# Tuning a helical minibinder against a Flavobacterium response regulator

We begin with an 85-residue minibinder that laid two helices against its target, a NarL/FixJ family DNA-binding response regulator from Flavobacterium.

The starting design: GLKERKKALFEMLDDLFYEFGKPLDKFKAKRRAYEALKRAGLATKEIEEEFRRVEREFRKIYAVYKKGFDYVPDELEEVKELEAQ

The target, possibly one domain of the full protein: MTINVLIVDDHKLIIEGYKTIFSNNRLGAEIVVSEATTATQAVEILKASASEKAYDIVILDYTLPVCETYHIQNGFDLVHYVRTYQPLAKLMILTSHSEALILYRVIMESRAEAIMIKSDFSSMELLDAFENVYQGGTCYTKTVAALKQQLNADYKVLDGINRQMIAMLAQGFKTRYIMDQLGLSKSAIDKRKALIREYFAIEKGNDETIVQIARERGYI

Here is the predicted structure of the unmutated complex.
Amino acid sequence: MTINVLIVDDHKLIIEGYKTIFSNNRLGAEIVVSEATTATQAVEILKASASEKAYDIVILDYTLPVCETYHIQNGFDLVHYVRTYQPLAKLMILTSHSEALILYRVIMESRAEAIMIKSDFSSMELLDAFENVYQGGTCYTKTVAALKQQLNADYKVLDGINRQMIAMLAQGFKTRYIMDQLGLSKSAIDKRKALIREYFAIEKGNDETIVQIARERGYI
Amino acid sequence: GLKERKKALFEMLDDLFYEFGKPLDKFKAKRRAYEALKRAGLATKEIEEEFRRVEREFRKIYAVYKKGFDYVPDELEEVKELEAQ
Repeated sequence: MTINVLIVDDHKLIIEGYKTIFSNNRLGAEIVVSEATTATQAVEILKASASEKAYDIVILDYTLPVCETYHIQNGFDLVHYVRTYQPLAKLMILTSHSEALILYRVIMESRAEAIMIKSDFSSMELLDAFENVYQGGTCYTKTVAALKQQLNADYKVLDGINRQMIAMLAQGFKTRYIMDQLGLSKSAIDKRKALIREYFAIEKGNDETIVQIARERGYI
Repeated sequence: GLKERKKALFEMLDDLFYEFGKPLDKFKAKRRAYEALKRAGLATKEIEEEFRRVEREFRKIYAVYKKGFDYVPDELEEVKELEAQ
């Protein structure tokens, strides 16, 4: 069987290394690779392929030169093009970045089957991830997995309603207005505030304390 | 044996990715910073000279790892031949 792969990385030697790793797969598959060393090339390949070739897996390096033609600042900006022109392809994003703000956006906005920090895996682990993704699984290296779990925990407390409530508090709206806008009783608002205070570790504080911490942590 | 050949291949790939990947990522970051300054019209002569020095140093590193990587097809072929037995 054949696995069709698009690899986007701006260094040919790295692409050749990935091809060698994947050719040692234990699926008995021939790996057929399309290569793109620029974001422009990647977009053009994706557009041309939409009616002719289905990719099973698209692998995006995060750090790519800026492409002004398609307004691409990095490999993450290619996710839109992959989802548009190859909607059935599995997506693997490889990055040397471990910064929370970068990883947060990739986790929340890419829906990639694999998000892997290059310092966190060996060549064998990359092969394992590739095979697992092909078979319908996911792979998140240690730092990514920890952030993903933290983000899921945040949503249990800071859901959309709580974020709207905090934003209204920050604007100075009175409790009655907030009750009317969100369709909540006063007791429901009080319960939500109590959960927020517990999550923020506020022992004594008012709505201003909630707003201050929410701003500091980037929720508003 | 096959197991030993596969281990050697993957150790060679790990050496390439770990030891080459670090200087490659550093070079990419410096290139991105330089290109941003150049687009903004802020790339002074000193900034351009510093980037050219960084580029020359990276080319030396690249040449070393390119030579190592040239042996990967031979190791892969040996693994494939052993698997066919």

The binder's first helix made most of the contacts. Its Phe10, Leu13, Phe17, Phe20 and Leu24 covered a largely hydrophobic surface, while Asp14 hydrogen-bonded to target Ser123. Farther along, binder Asp25 paired with target Lys118, and binder Lys28 and Arg31 met an acidic patch around target Asp10. The second helix leaned on target Leu13, Glu16 and Thr20.

Nothing here was measured in a lab: every structure and outcome came from a prediction model. Each variant was compared with its parent, the best design up to then, and all changes were to the binder.

## 1. Positions 25 and 31

Changing aspartate 25 to histidine and arginine 31 to glycine sent computed binding down. The parent's residues had formed salt bridges with target Lys118 and Asp10, respectively. The variant could not be placed reliably, so we can only infer that lost charge pairing, or glycine loosening the helix, was responsible.

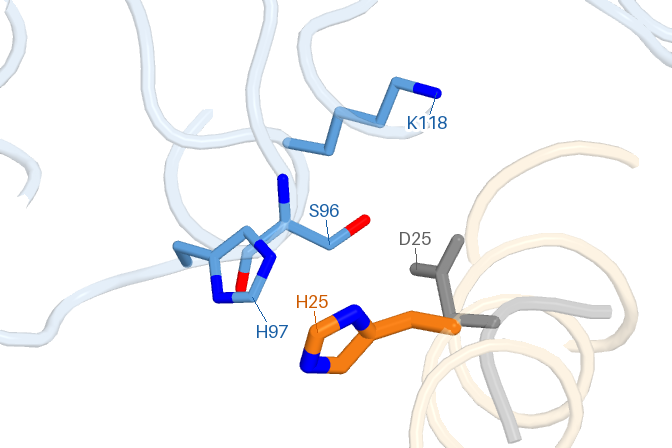
Aspartate 25 to histidine, with the old side chain gray, the new one orange, and target Ser96, His97 and Lys118 blue. These views use one predicted model apiece and draw its polar contacts as dashes; the description keeps to bonds found in a majority of the models.

## 2. Positions 17 and 69

With phenylalanine 17 to histidine and phenylalanine 69 to leucine, the variant underperformed in silico. Phe17 had nestled among target Ile14, Gly17, Tyr18 and Ile21, and Phe69 against target Leu13 and Glu16. No dependable pose emerged. A polar ring probably suited that greasy pocket poorly, though either change could have contributed.

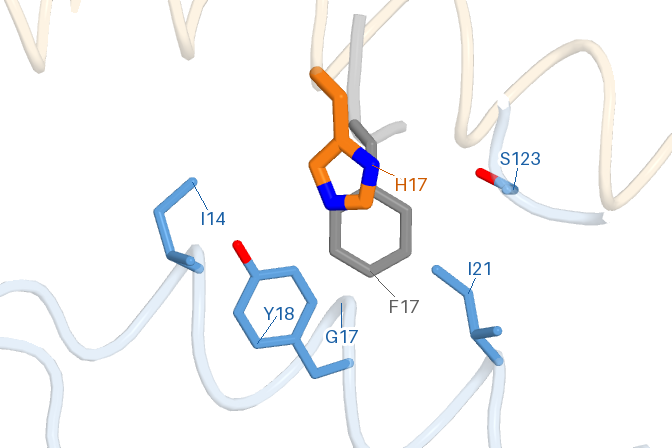
Phenylalanine 17 to histidine, with target Ile14, Gly17, Tyr18 and Ile21.

## 3. Position 62

Tyrosine 62 to glutamate was computed to be favorable, and this variant became the parent. The tyrosine had rested on target Leu13. The glutamate instead lay against target His11 and hydrogen-bonded to it; binder Phe20 also gained contact with that histidine, while Lys28 lost it. A carboxylate is a natural partner for a histidine NH, which plausibly explains the gain.

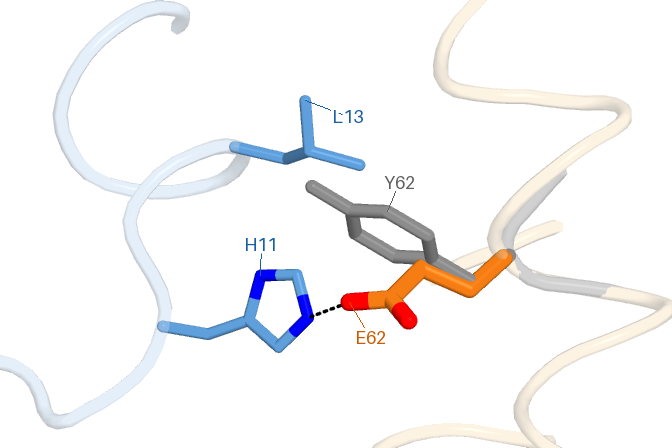
Tyrosine 62 to glutamate, with target His11 and Leu13.

## 4. Position 62

Computed binding fell when we went from glutamate 62 to alanine. The hydrogen bond to target His11 disappeared, and the methyl group found no lasting partner. Binder Leu9 and Phe10 also lost some packing. This suggested that the glutamate had contributed something of its own, and it stayed.

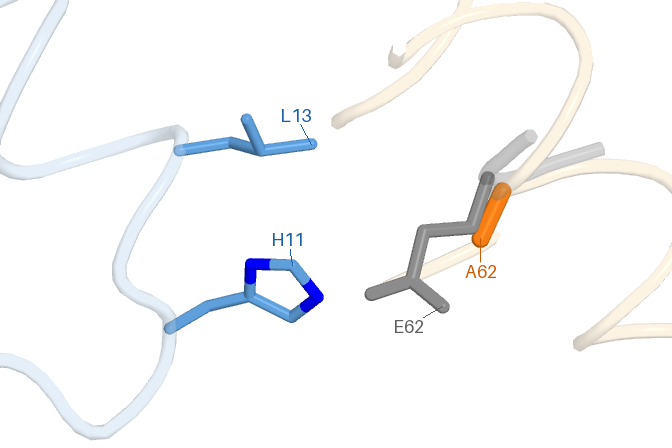
Glutamate 62 to alanine, with target His11 and Leu13.

## 5. Position 24

Leucine 24 to arginine left computed binding about level, and the parent stood. Leucine had touched target His11 and Ile14; arginine kept only His11 and brought its positive charge near target Lys118. New contacts elsewhere, including binder Phe58 against His11, may have offset that repulsion.

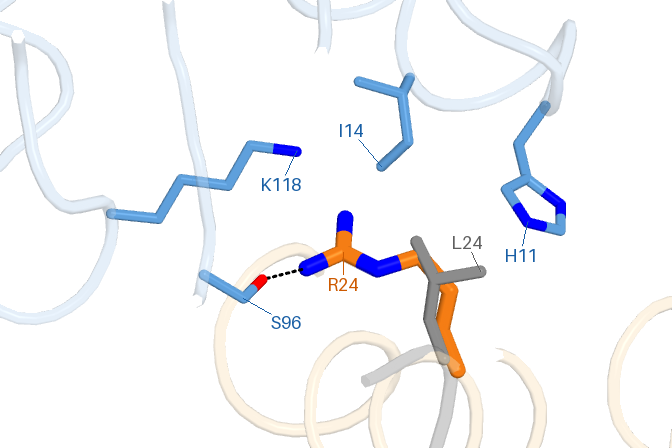
Leucine 24 to arginine, with the old binder overlaid on the new pose beside target His11, Ile14 and Lys118.

## 6. Position 79

Valine 79 to alanine was computed to be neutral and was not kept. Valine had only grazed target Asn24, and alanine made no consistent contact. Apparently there was little to lose at this edge of the interface.

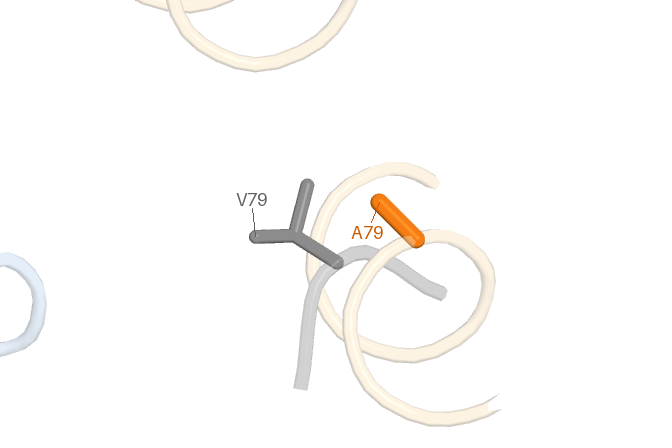
Valine 79 to alanine, with the old binder overlaid on the new pose and no target residue near enough to draw.

## 7. Position 76

Changing leucine 76 to isoleucine made little difference in silico, so leucine remained. It had lain against target Thr20 and Ser23, whereas its isomer reached only Thr20. The serine contact therefore seemed dispensable.

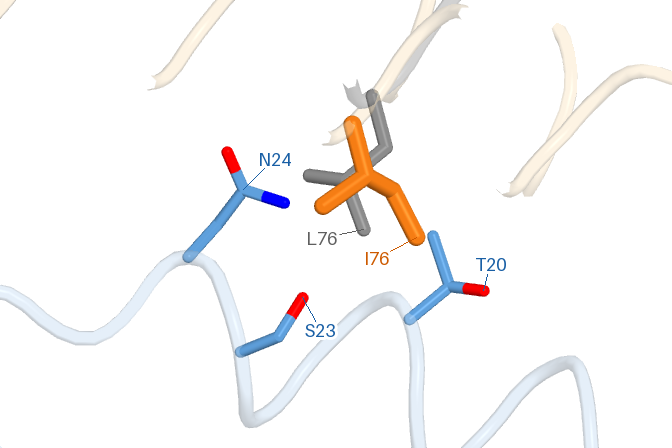
Leucine 76 to isoleucine, with target Thr20, Ser23 and Asn24.

## 8. Positions 24 and 39

Leucine 24 to tryptophan, together with arginine 39 to aspartate, roughly matched the parent in silico and was set aside. Tryptophan kept target His11, gave up Ile14 and hydrogen-bonded to Asp10. Position 39 left target Val66 and put a negative charge near Glu68. A gain and a penalty may have canceled, or neither mattered much.

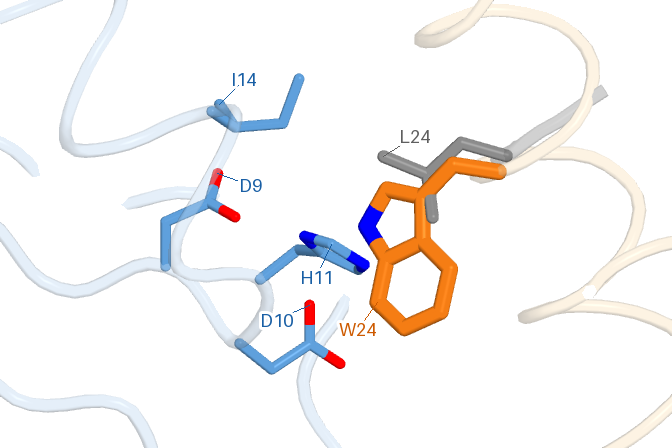
Leucine 24 to tryptophan, with target Asp9, Asp10, His11 and Ile14.

## 9. Positions 6 and 58

Lysine 6 to glutamine plus phenylalanine 58 to threonine was computed to be strongly unfavorable. The original residues had merely brushed target Asn24 and His11, respectively, yet the variant had no trustworthy placement. Such light contacts don't explain so large a drop.

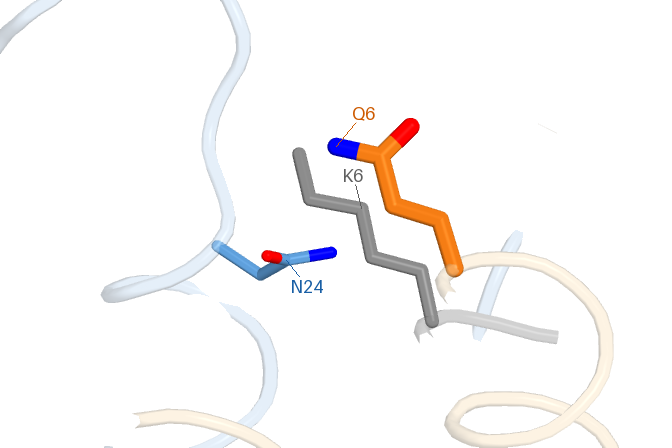
Lysine 6 to glutamine, with target Asn24.

## 10. Positions 19 and 25

The variant carrying glutamate 19 to glycine and aspartate 25 to glutamate outperformed the parent in silico, and both changes went forward. Position 19 had no regular target partner before or after. In this parent, Asp25 had only rested against target Ser96. Glutamate, one carbon longer, added a hydrogen bond to that serine and a salt bridge to target Lys118, despite approaching the like-charged Asp61. Better reach is an attractive explanation, but neither change was tested alone.

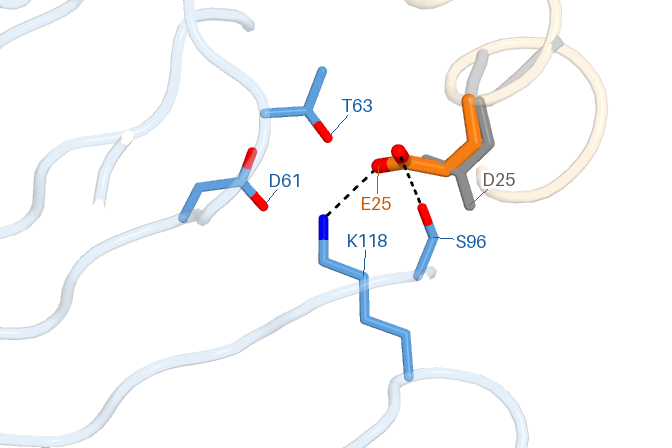
Aspartate 25 to glutamate, with target Asp61, Ser96 and Lys118.

## 11. Position 58

Phenylalanine 58 to histidine lowered computed binding. By now the phenyl ring sat against target His11, and the smaller, more polar histidine failed to hold that contact. Binder Leu13 and Tyr18 picked up interactions elsewhere, evidently too little to compensate. The site appeared to prefer a large nonpolar ring.

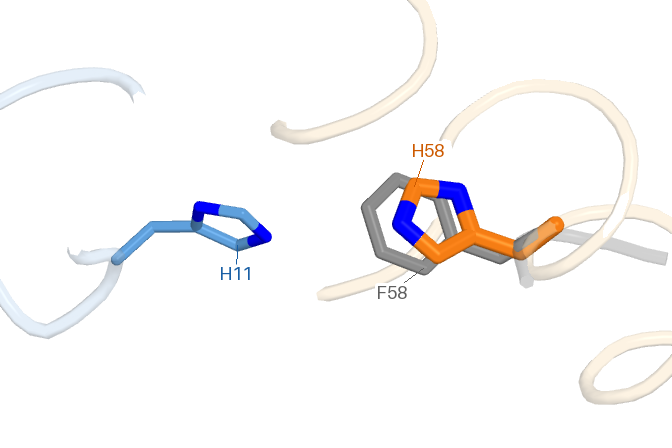
Phenylalanine 58 to histidine, with target His11.

## 12. Positions 35 and 58

Combining glutamate 35 to leucine with phenylalanine 58 to threonine gave a variant that underperformed in silico. Position 35 lost a glancing contact with target Pro65, and position 58 let go of target His11. We cannot separate the two, but notice that every replacement of Phe58 had accompanied a decline.

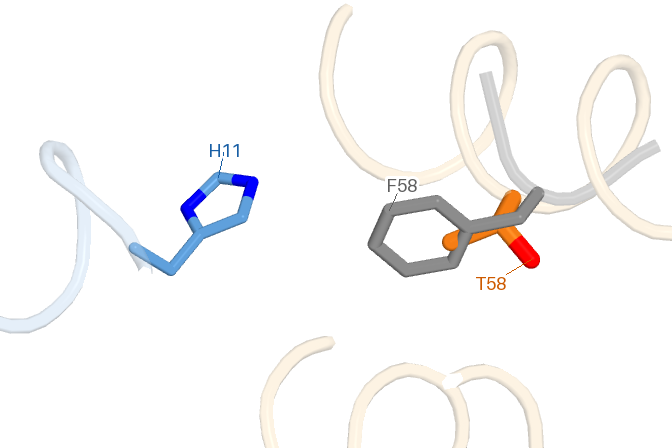
Phenylalanine 58 to threonine, with target His11.

## 13. Position 31

Computed binding held steady with arginine 31 to lysine, and the parent was retained. Arginine's salt bridge to target Asp10 vanished, and lysine formed no stable substitute. Meanwhile, binder Lys28 traded a salt bridge with target Asp9 for a hydrogen bond to the backbone of Thr63. The bridge from position 31 thus looked nonessential.

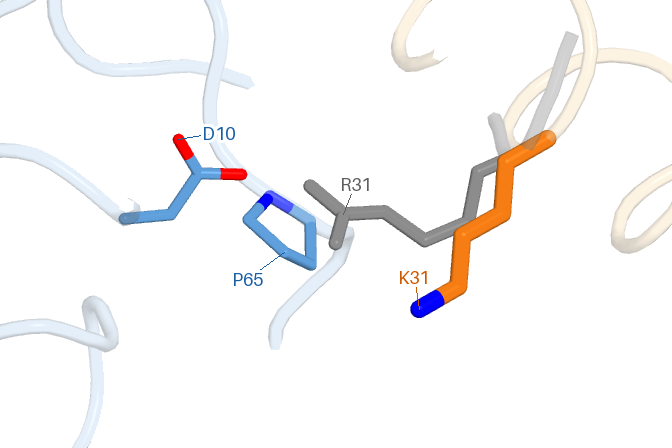
Arginine 31 to lysine, with target Asp10 and Pro65.

## 14. Position 62

With glutamate 62 to proline, computed binding went down sharply. Glutamate had hydrogen-bonded to target His11, and the variant yielded no convincing complex. Proline lacks both the carboxylate and the backbone NH that a helix relies on, so it probably disturbed the second helix as well as removing that bond.

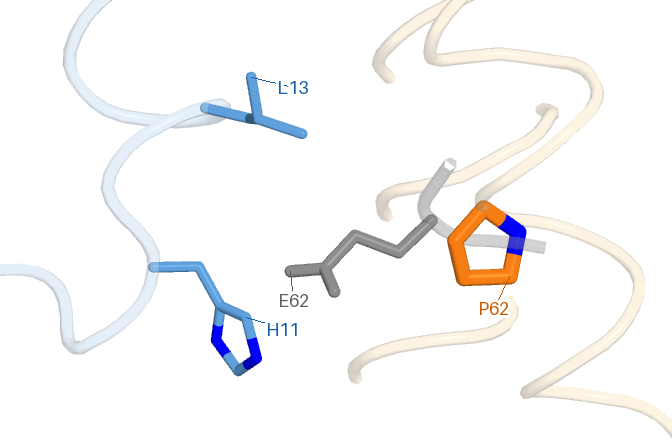
Glutamate 62 to proline, with target His11 and Leu13.

## 15. Position 9

Leucine 9 to glutamate was computed to be unfavorable. Leucine had scarcely reached target Asn24, whereas glutamate hydrogen-bonded to it and touched target Thr20, which binder Val72 released. These contacts don't readily account for the decline: an added hydrogen bond was no guarantee of improvement.

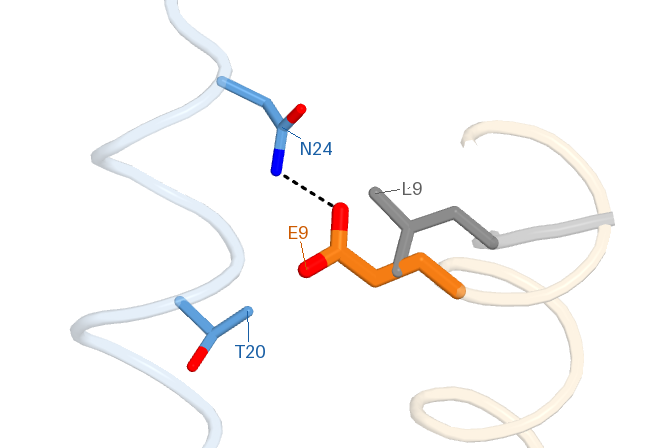
Leucine 9 to glutamate, with target Thr20 and Asn24.

## 16. Position 71

Tyrosine 71 to tryptophan outperformed the parent in silico by a wide margin and was carried forward. Neither ring made sustained contact with the target. Nearby, however, binder Phe69 gained target Gly17, and Pro73 replaced Val72 against target Thr20. Binder Glu25 also no longer sat close to target Asp61, and Lys28 lost its bridge to target Asp9. Perhaps the larger ring reseated the second helix through packing within the binder.

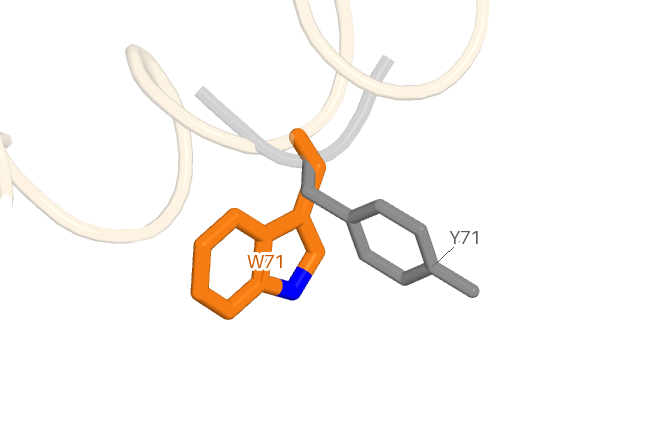
Tyrosine 71 to tryptophan, with no target residue near enough to draw.

## 17. Positions 20 and 39

Phenylalanine 20 to leucine, paired with arginine 39 to tryptophan, drove computed binding far down. Phe20 had spanned target His11, Leu13 and Ile14, while leucine reached only Leu13. Position 39 lost faint contacts with target Val66 and Glu68. Reduced coverage at position 20 seemed the likelier cause, although it was never isolated.

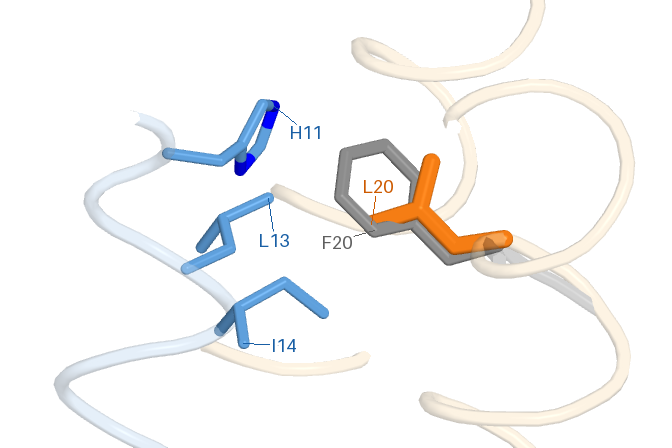
Phenylalanine 20 to leucine, with target His11, Leu13 and Ile14.

## 18. Positions 17 and 76

The variant with phenylalanine 17 to proline and leucine 76 to valine underperformed badly in silico. Phe17 had filled the pocket around target Gly17, and Leu76 had met target Asn24. With no reliable pose to inspect, we can only suspect that proline emptied the pocket and kinked the first helix; the shorter valine may have added to the loss.

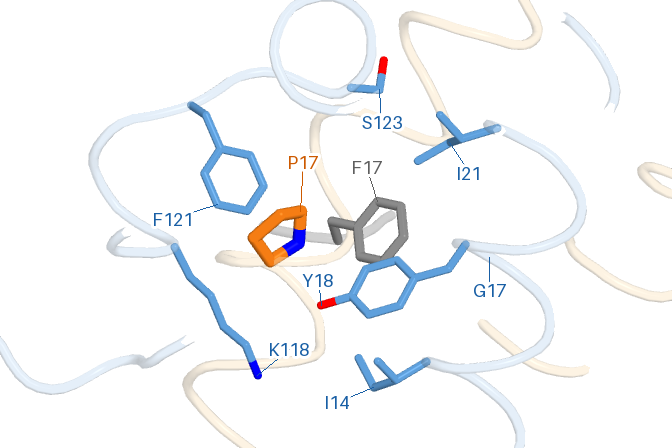
Phenylalanine 17 to proline, with target Ile14, Gly17, Tyr18 and Ile21.

## What this target asked of a binder

The best design was variant 16, whose computed binding was far above the start's. It carried tyrosine 62 to glutamate, glutamate 19 to glycine, aspartate 25 to glutamate and tyrosine 71 to tryptophan.

Its sequence: GLKERKKALFEMLDDLFYGFGKPLEKFKAKRRAYEALKRAGLATKEIEEEFRRVEREFRKIEAVYKKGFDWVPDELEEVKELEAQ

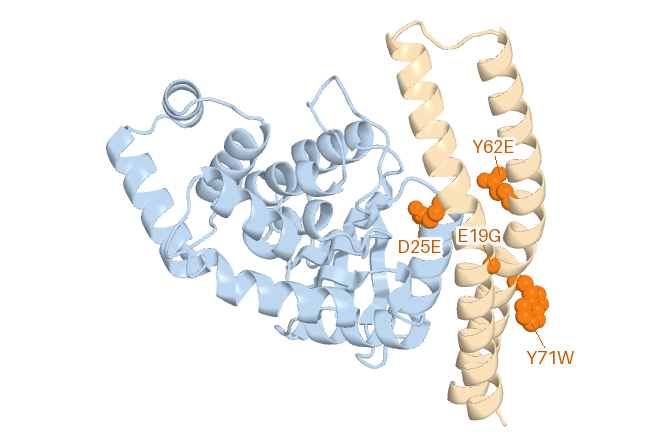
The final complex, with the target pale blue, the binder pale orange and side chains that differ from the start as orange spheres.

So what should we take away? The predictions favored a first helix with large hydrophobic side chains: Phe10 against target Met124 and Leu127, Phe17 in the pocket around target Gly17, and Phe20 across target His11, Leu13 and Ile14. Polar partners completed that face. Binder Asp14 met target Ser123, Glu25 reached target Ser96 and Lys118, Lys28 paired with target Asp10 and Asp61, and Arg32 bonded to the target backbone. Positions 10, 14, 28 and 32 were never varied, so their roles rested on modelled contacts alone.

On the second helix, the predictions favored a hydrogen-bond acceptor at 62 and a nonpolar ring at 58, both against target His11, along with tryptophan at 71, away from direct contact. Positions 24, 31, 76 and 79 each tolerated a substitution. What the predictions advised against was proline within these helices, a negative charge at 9, and smaller or more polar replacements for the interface phenylalanines, although only Phe58 was tested on its own.